# Binder design review: a Paenibacillus rhodanese domain-containing protein

This site on a rhodanese domain-containing protein from Paenibacillus mixes hydrophobic side chains with acidic and basic ones, spread over helices, strands and loops. The chemical problem is to cover the greasy surface without stripping water from charged groups that then find no partner. The starting design is a helical minibinder of 65 residues. All structures and binding effects described here are computed, not measured.

Target sequence: MKYIVPLLMLLALVTGCSGGSDEGSPEASEFLASKGYTVVSHKGGVVRYVLNGRLLASMPYMKDWALQEVDPTPYVGQTVEIERYVVTGHPLGAGEINVSVFLSGGKPIGGISFPPGESSEEASRSLDGRTLEEVTGKPMEAWQAEWLAKYGG

Starting binder sequence: SLNERYRRIAEFVKELLEKYDYKYVAEYFEGLLEENKDDDDDADIIQMALYVLHRQLDYEEFLQQ

Backbone model:
């Protein structure tokens, strides 16, 4: 116990970390590669937030979580990190595609992707490029009503 | 509506990115969040702005207009 702090400081010095903002986490890159995508770059920055029921009942969190294969409930009260990437080999197109990886406790839990050229306020797709209707099998009004009934209190 | 709040925040974030880079804007909102973490409503709005920064509605959506 009394040597943990010095060891952690040594590890930070050896790695030369800038908080992961420049290169992203290896776990997220490996996750994207496991899906068949080739990582071109990390877009910089890490977004962190503590998931709560108010956010789950609000756009854009509501839609982005509805696109995931995992249930958000175990992550309520936990910090979620978002790392942004540019990939190729993605179903949305032959060129470069913007994707985000969601992480909890350093472990990738899902993500979203963005069609090139779209400027819709609700442009996000599942990590593999499906629309919310394709993922849920429901039109917007129906899935939103069900989601709010479950998470909106 | 739920979409209107999101659109307003996305528009504000887009305006900031016209003047400042992503890192500066992220640090600005992170500082605001720390200052306001005891107010649920303010913290939620600030967290939503940070979330928008990561989404396509930030810099790349702006560039495609």
């Amino acid at each position: 116990m009394k040597y943990i702090v010095p060891l952690l400081m040594l590890l930070a010095l050896v790695t030369g970390c800038s908080g992961g903002s420049d290169e992203g986490s290896p776990e997220a890159s490996e996750f994207l590669a496991s899906k068949g995508y080739t990582v071109v770059s990390h877009k910089g920055g890490v977004v962190r937030y503590v998931l709560n029921g108010r956010l789950l009942a609000s756009m854009p969190y509501m839609k982005d979580w509805a696109l995931q294969e995992v249930d958000p409930t175990p992550y309520v009260g936990q910090t979620v990190e978002i790392e942004r990437y540019v990939v190729t080999g993605h179903p949305l197109g032959a060129g470069e595609i913007n994707v985000s990886v969601f992480l909890s406790g350093g472990k990738p839990i899902g993500g979203i992707s963005f069609p090139p050229g779209e400027s819709s306020e609700e442009a996000s797709r599942s990590l593999d490029g499906r629309t919310l209707e394709e993922v849920t099998g429901k039109p917007m009004e129906a899935w939103q009503a069900e989601w709010l009934a479950k998470y909106g209190g | 509506s739920l979409n209107e709040r999101y659109r307003r925040i996305a528009e504000f974030v887009k305006e900031l990115l016209e003047k400042y880079d992503y890192k500066y804007v992220a640090e600005y909102f992170e500082g605001l969040l720390e200052e306001n973490k005891d107010d649920d409503d303010d913290a939620d709005i600030i967290q939503m702005a940070l979330y928008v920064l990561h989404r396509q509605l930030d810099y790349e959506e702006f560039l495609q207009q």

Binder helix 3 makes most of the initial contacts, reaching from target R54 past Y61 and D64 to R84. Substitutions always refer to the binder, and each variant is built on, and compared with, the best design so far.

## Helix 3 and the N-terminal edge

Y51W/Q56E/E60K changes three residues of helix 3. Binder Y51 lies among target Y49, P60, Y61 and I82 and hydrogen-bonds to D64, while binder Q56 and E60 have no lasting contacts. Predicted binding is reduced, and the binder cannot be placed reliably. Tryptophan may be too bulky here, although the two charge changes could also be responsible.

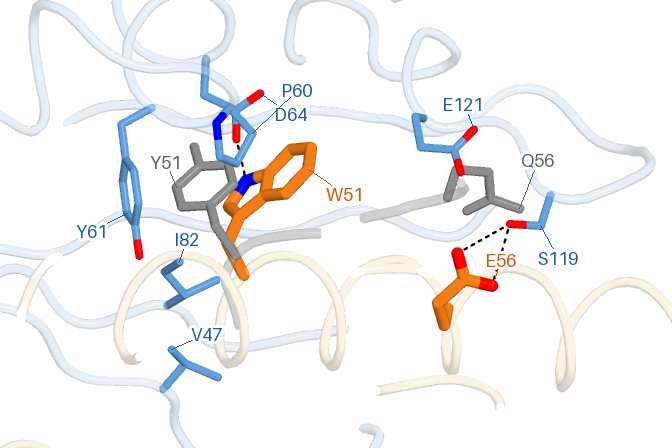
Y51W and Q56E near target P60, Y61, D64 and E121, with old side chains in gray, new ones in orange and target residues in blue. In every panel, a dashed line is a polar contact in that particular model; the text follows the consensus of the predictions, so the two can differ.

Y51I replaces the same tyrosine on its own, removing the ring and the hydroxyl that reaches target D64. This variant scores about level with the starting design, which is retained. In a shifted pose, isoleucine meets target V47, Y49, P60 and Y61. Hydrophobic coverage seems to suffice at this stage, even without the hydrogen bond.

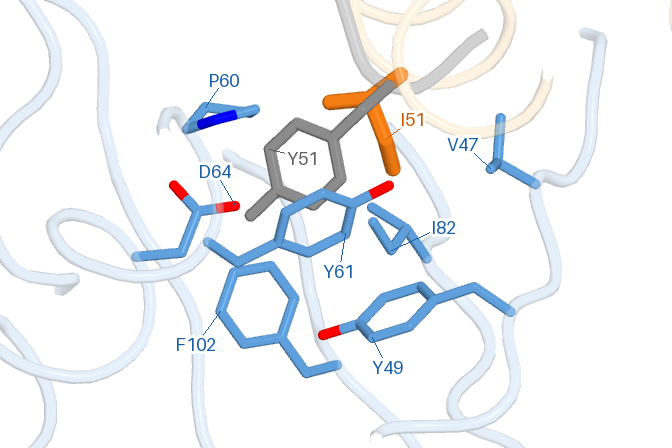
Y51I among target V47, Y49, P60, Y61 and D64.

N3Y alters a helix 1 asparagine that only grazes target M59. Predicted binding is improved, and the substitution is carried forward. The tyrosine rests against M59, while the binder shifts and its D58 loses a salt bridge to target R84. An aromatic face probably suits the flexible, nonpolar methionine better than a small amide does.

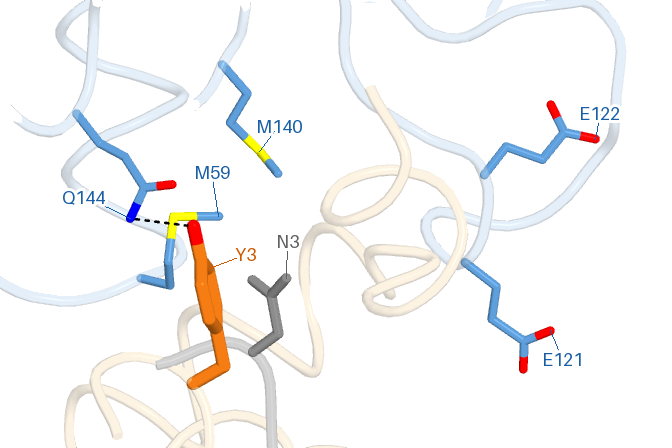
N3Y beside target M59, E121 and E122.

L57Q puts an amide in place of a helix 3 leucine that has no persistent contact with the target. The variant scores below the best design so far. The pose moves, and the glutamine merely brushes target R84. These contacts do not explain the loss; leucine may help stabilize the binder's own fold.

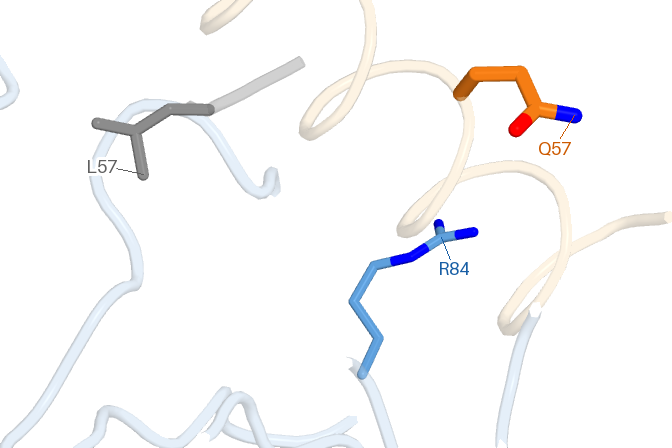
L57Q near target R84, with the old binder overlaid on the new pose.

Y22F/Q47N/L53V spans helices 2 and 3. Binder Y22 skims target R84, and binder L53 has no regular partner. Binder Q47 lies against target Y49, hydrogen-bonds to the V50 backbone and uses its own backbone to bond with Y61. Predicted binding is greatly reduced, with no dependable model of the complex. The shorter asparagine may fall short of target V50, but its effect cannot be separated from the others.

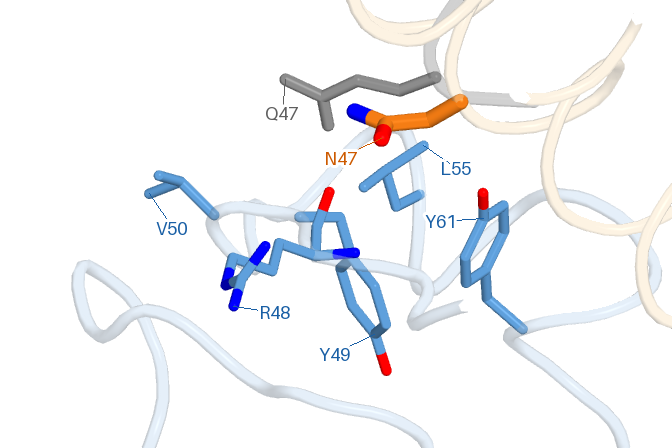
Q47N near target Y49, V50 and Y61.

L2P changes the leucine in the binder's N-terminal loop, which touches target L148. The result is expected to be a stronger binder and becomes the best design so far. As the pose adjusts, proline keeps the L148 contact, adds target M62 and forms a main-chain hydrogen bond with the backbone of target M59. Its rigid ring plausibly holds the loop in a shape that fits this edge.

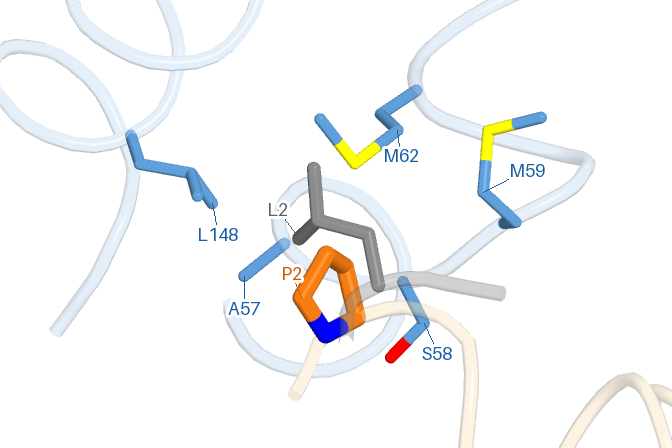
L2P near target M59, M62 and L148, with the old binder overlaid on the new pose.

## Helix 3 along the target's strands, and its neighboring helices

D58W places a large aromatic residue in helix 3, where the aspartate currently has no stable partner. Predicted binding is essentially unchanged, so the aspartate stays. The tryptophan contacts target K43, R84, Y85, V86 and N98 and hydrogen-bonds to S100 in a shifted pose. Why so much new contact brings no gain is unclear.

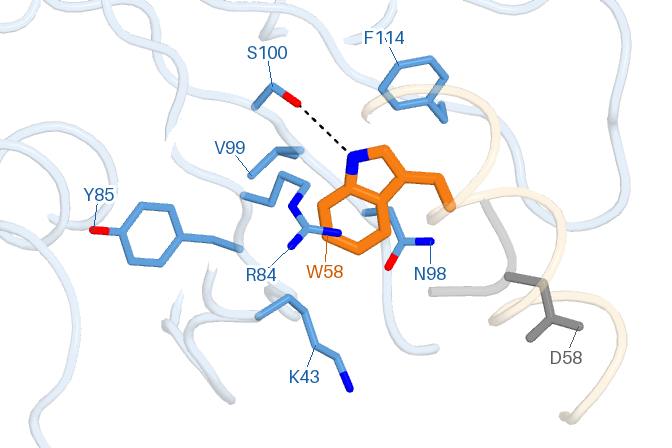
D58W among target K43, R84, N98 and S100.

Y24R/Y28R/L50H replaces two helix 2 tyrosines that make no sustained target contact, along with a helix 3 leucine at the fringe of target V47. This variant is expected to be a weaker binder. The histidine settles against V47 as the binder moves, but neither arginine finds a steady partner. Making these positions more polar may disturb packing between the binder's helices.

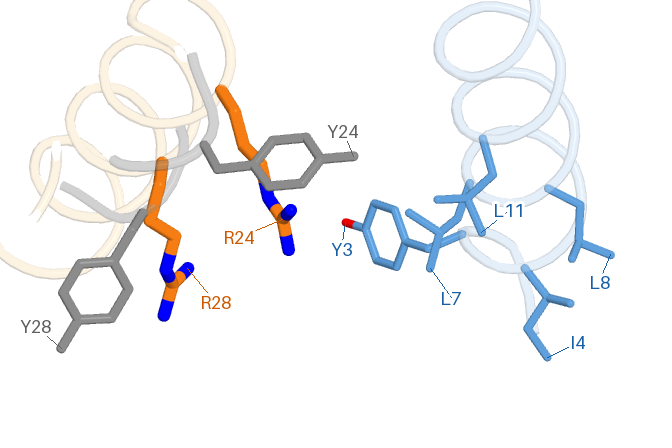
Y28R and Y24R, shown with the target's Y3, I4, L7, L8 and L11.

Q47T/L50I/F62Y lies entirely in helix 3. Binder Q47 engages target Y49, V50 and Y61, binder L50 lightly touches target V47, and binder F62 has no consistent contact. The variant scores above the best design so far, and all three substitutions are kept.

In the new pose, binder Y62 nestles against target N98, F114, P115 and P116 and hydrogen-bonds to the backbones of N98 and F114. Binder T47 retains target Y49 and Y61 but not V50, so that hydrogen bond is dispensable here; binder I50 makes no steady contact. The added hydroxyl at position 62 is a plausible source of the gain, though this variant does not isolate it.

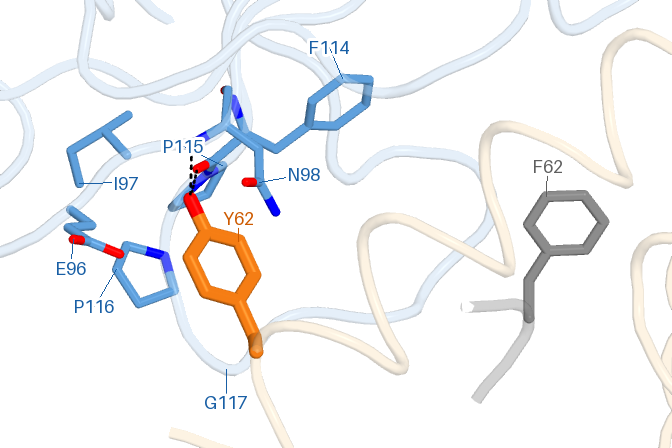
F62Y near target N98, F114, P115 and P116, with the old binder overlaid on the new pose.

Y3W/Y51K/H54N alters three interface residues. Binder Y3 touches target M59 and E122, binder Y51 occupies the patch around target Y61 and bonds to D64, and binder H54 covers target V47. Predicted binding falls sharply, and no trustworthy pose emerges. Burying a lysine charge where both tyrosine and isoleucine are tolerated is a likely cost, but the other substitutions may contribute.

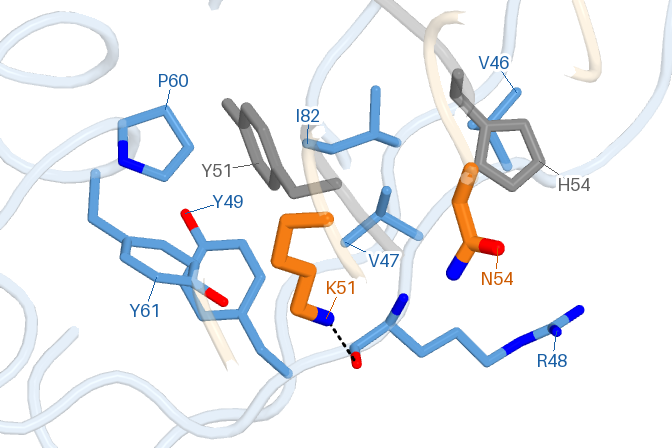
Y51K and H54N near target V47, Y49, Y61 and I82.

A10R/Y22P/D58W involves all three helices. Binder A10 and Y22 have no lasting target contacts, whereas binder D58 now forms salt bridges with target K43 and R84 and also contacts N98 and F114. Predicted binding is improved, and the whole set is carried forward.

Binder R10 forms a salt bridge with target E122, binder W58 covers target V47, I82 and R84, and binder P22 has no target partner. The shifted pose also pairs binder R55 with target E121. Better charge matching with this acidic loop may help. D58W alone makes no difference in the earlier background, so the gain may come from its companions or from its altered seating.

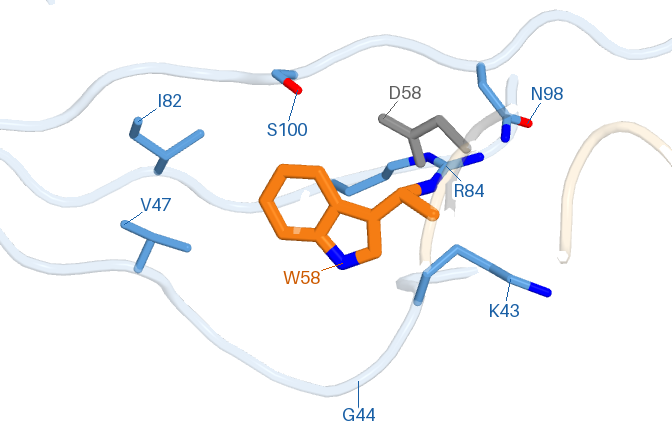
D58W among target K43, V47, I82 and R84.

## The ends of helix 3 and the patch around target R84

D44E/Y62F/L63N changes both ends of helix 3. Binder D44 pairs with target R54, hydrogen-bonds to N52 and touches L55. Binder Y62 bonds to the backbones of target N98 and F114 amid I97, P115 and P116, while binder L63 grazes target E118. The variant scores far below the best design so far.

The glutamate keeps the same partners, although binder D40 loses target R54, and the asparagine bonds to the target G117 backbone. Phenylalanine loses both backbone hydrogen bonds and touches only target N98. This suggests that the hydroxyl anchors the ring, with the caveat that three residues change together.

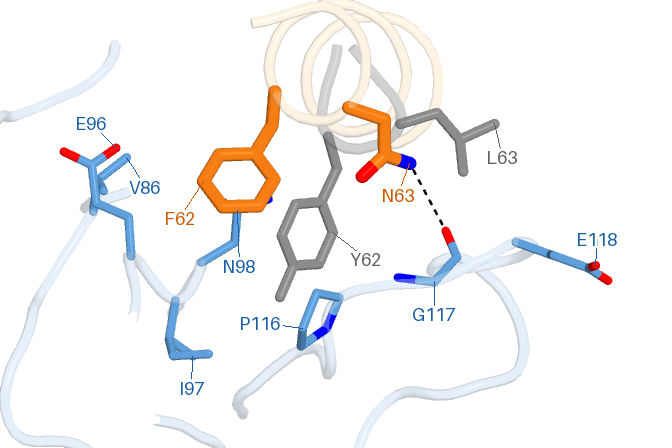
Y62F and L63N near target I97, N98, P116 and G117.

W58L shrinks the side chain lying over target V47, I82 and R84. Predicted binding is reduced. Leucine keeps R84 but trades the other two for target N98 and F114, and binder R55 loses its salt bridge to target E121. In this pose, the broad indole seems better able to span the strand surface and keep its neighbors aligned.

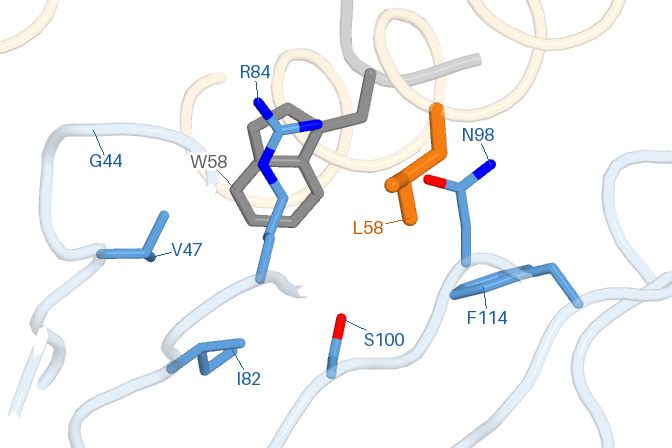
W58L near target V47, I82, R84, N98 and F114.

## The target's acidic loop and the interface rim

R10P replaces the helix 1 arginine that pairs with target E122. A much weaker binder is expected. Proline makes no steady target contact, and the losses spread: binder P2 lets go of target M59 and M62, and binder Y6 leaves target M59. Proline lacks the backbone NH needed within a helix, so distortion of helix 1 probably adds to the loss of the charge pair.

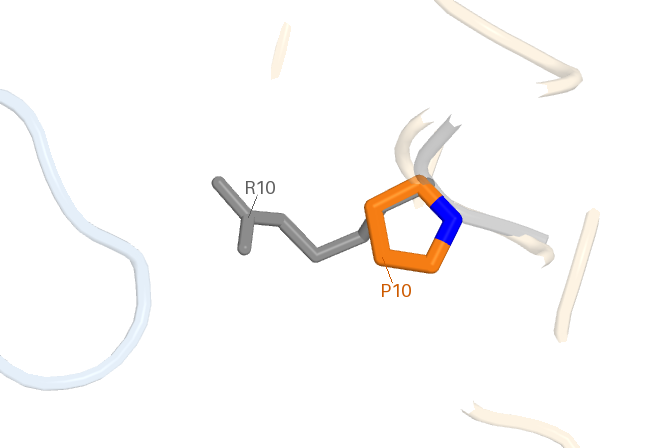
R10P with the old binder overlaid on the new pose and no target residue near enough to draw.

P2A/D40E/Y62R changes widely separated contacts. Binder P2 meets target M59, M62 and L148, binder D40 pairs with target R54, and binder Y62 bridges the target N98 and F114 backbones. Predicted binding is greatly reduced. Alanine loses target L148, glutamate preserves the salt bridge, and arginine touches target N98 and P116 without either hydrogen bond. Position 62 is again a reasonable suspect, though a looser N-terminal loop could share the blame.

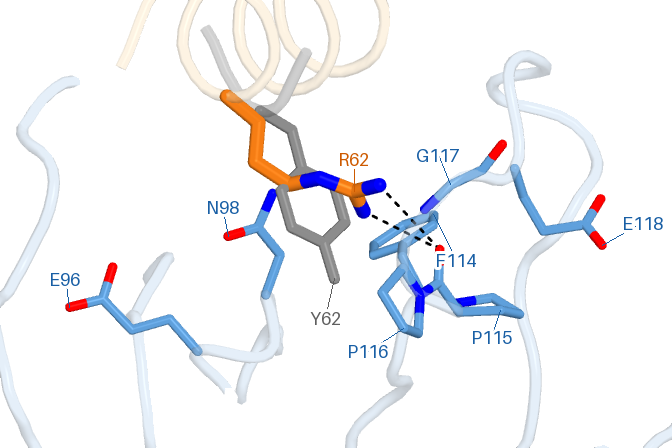
Y62R near target N98, F114, P115 and P116.

R55K keeps the positive charge of a residue that forms salt bridges with target D64 and E121, bonds to the E121 backbone and leans on F114. It scores below the best design so far. Lysine still touches target E121 but makes neither salt bridge. Arginine's flat guanidinium group can donate hydrogen bonds in several directions, which likely suits a position between two carboxylates.

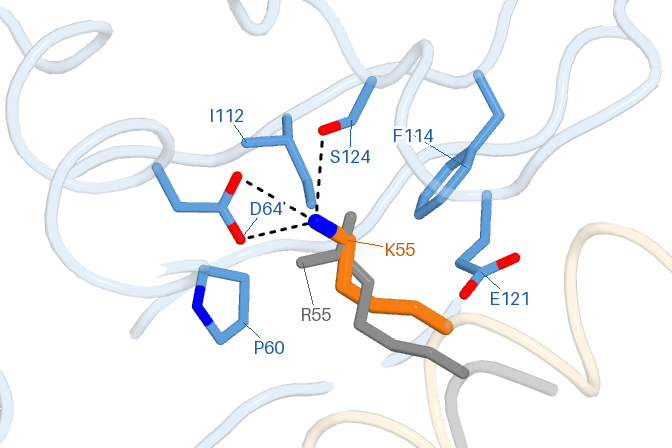
R55K among target D64, F114, E121 and S124.

Y59K replaces a helix 3 tyrosine that lies along target S119, S120 and E121 and hydrogen-bonds to the E118 and S119 backbones. This variant is expected to bind much more weakly. Lysine retains only a contact with target S119, and elsewhere binder R10 no longer lies against target E122. Although the loop is acidic, a ring and a hydroxyl appear to serve this position better than a positive charge.

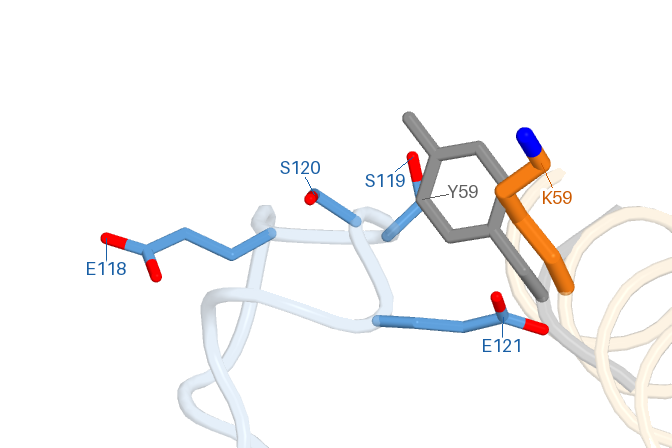
Y59K beside target E118, S119, S120 and E121.

D40E/R55K/L63Y changes the aspartate paired with target R54, the arginine between target D64 and E121, and the leucine that skims target E118. Predicted binding drops steeply. The glutamate keeps its salt bridge, lysine pairs with target D64 but forms no salt bridge to E121, and tyrosine reaches target P116. The pose also shifts, drawing binder Y51 and W58 off target V47, and the tryptophan off target I82. That lost hydrophobic coverage may compound the cost seen for R55K alone.

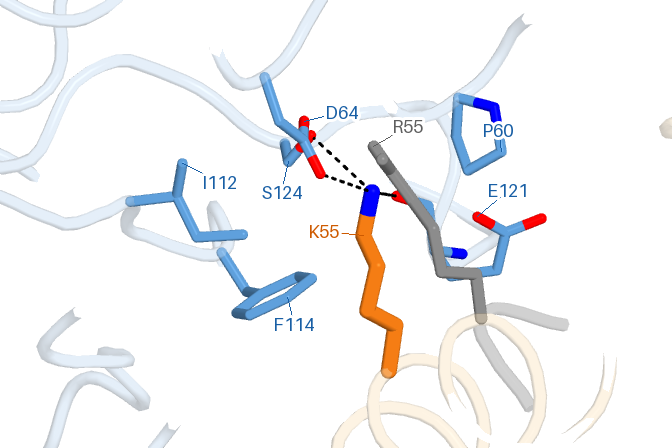
R55K, as part of the triple substitution, near target D64, F114, E121 and S124.

## The interface as a whole

The best design overall is the one produced by A10R/Y22P/D58W, which carries L2P/N3Y/A10R/Y22P/Q47T/L50I/D58W/F62Y relative to the start. It scores far above the starting design, and its interface is predicted with confidence.

Final binder sequence: SPYERYRRIREFVKELLEKYDPKYVAEYFEGLLEENKDDDDDADIITMAIYVLHRQLWYEEYLQQ

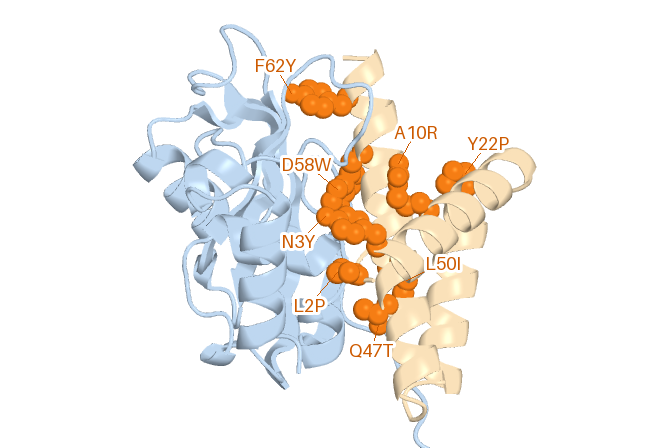
The final complex, with the target in pale blue, the binder in pale orange and side chains that differ from the start as orange spheres.

The predictions favor a largely aromatic face on binder helix 3. Position 51 suits tyrosine over target P60, Y61 and I82, although isoleucine does about as well in the starting design. Position 58 prefers tryptophan to leucine over target V47, I82 and R84 in the final pose. At positions 59 and 62, tyrosines combine ring contacts with hydrogen bonds to the target backbone, though the evidence for position 62 comes only from combined substitutions.

Around this face, the favored design matches charges: arginine at binder position 55 for target D64 and E121, arginine at position 10 for target E122, and aspartates at positions 40 and 44 for target R54. At the binder's N-terminus, proline at position 2 and tyrosine at position 3 each improve predicted binding beside target M59.

The predictions argue against lysine at binder positions 55 and 59, proline at 10 and glutamine at 57. Less directly, they disfavor lysine or tryptophan at 51 and the loss of tyrosine at 62. Charge matching or extra contact alone is not enough: the modelled site tends to favor side chains that fit its surface while placing their polar groups beside a partner.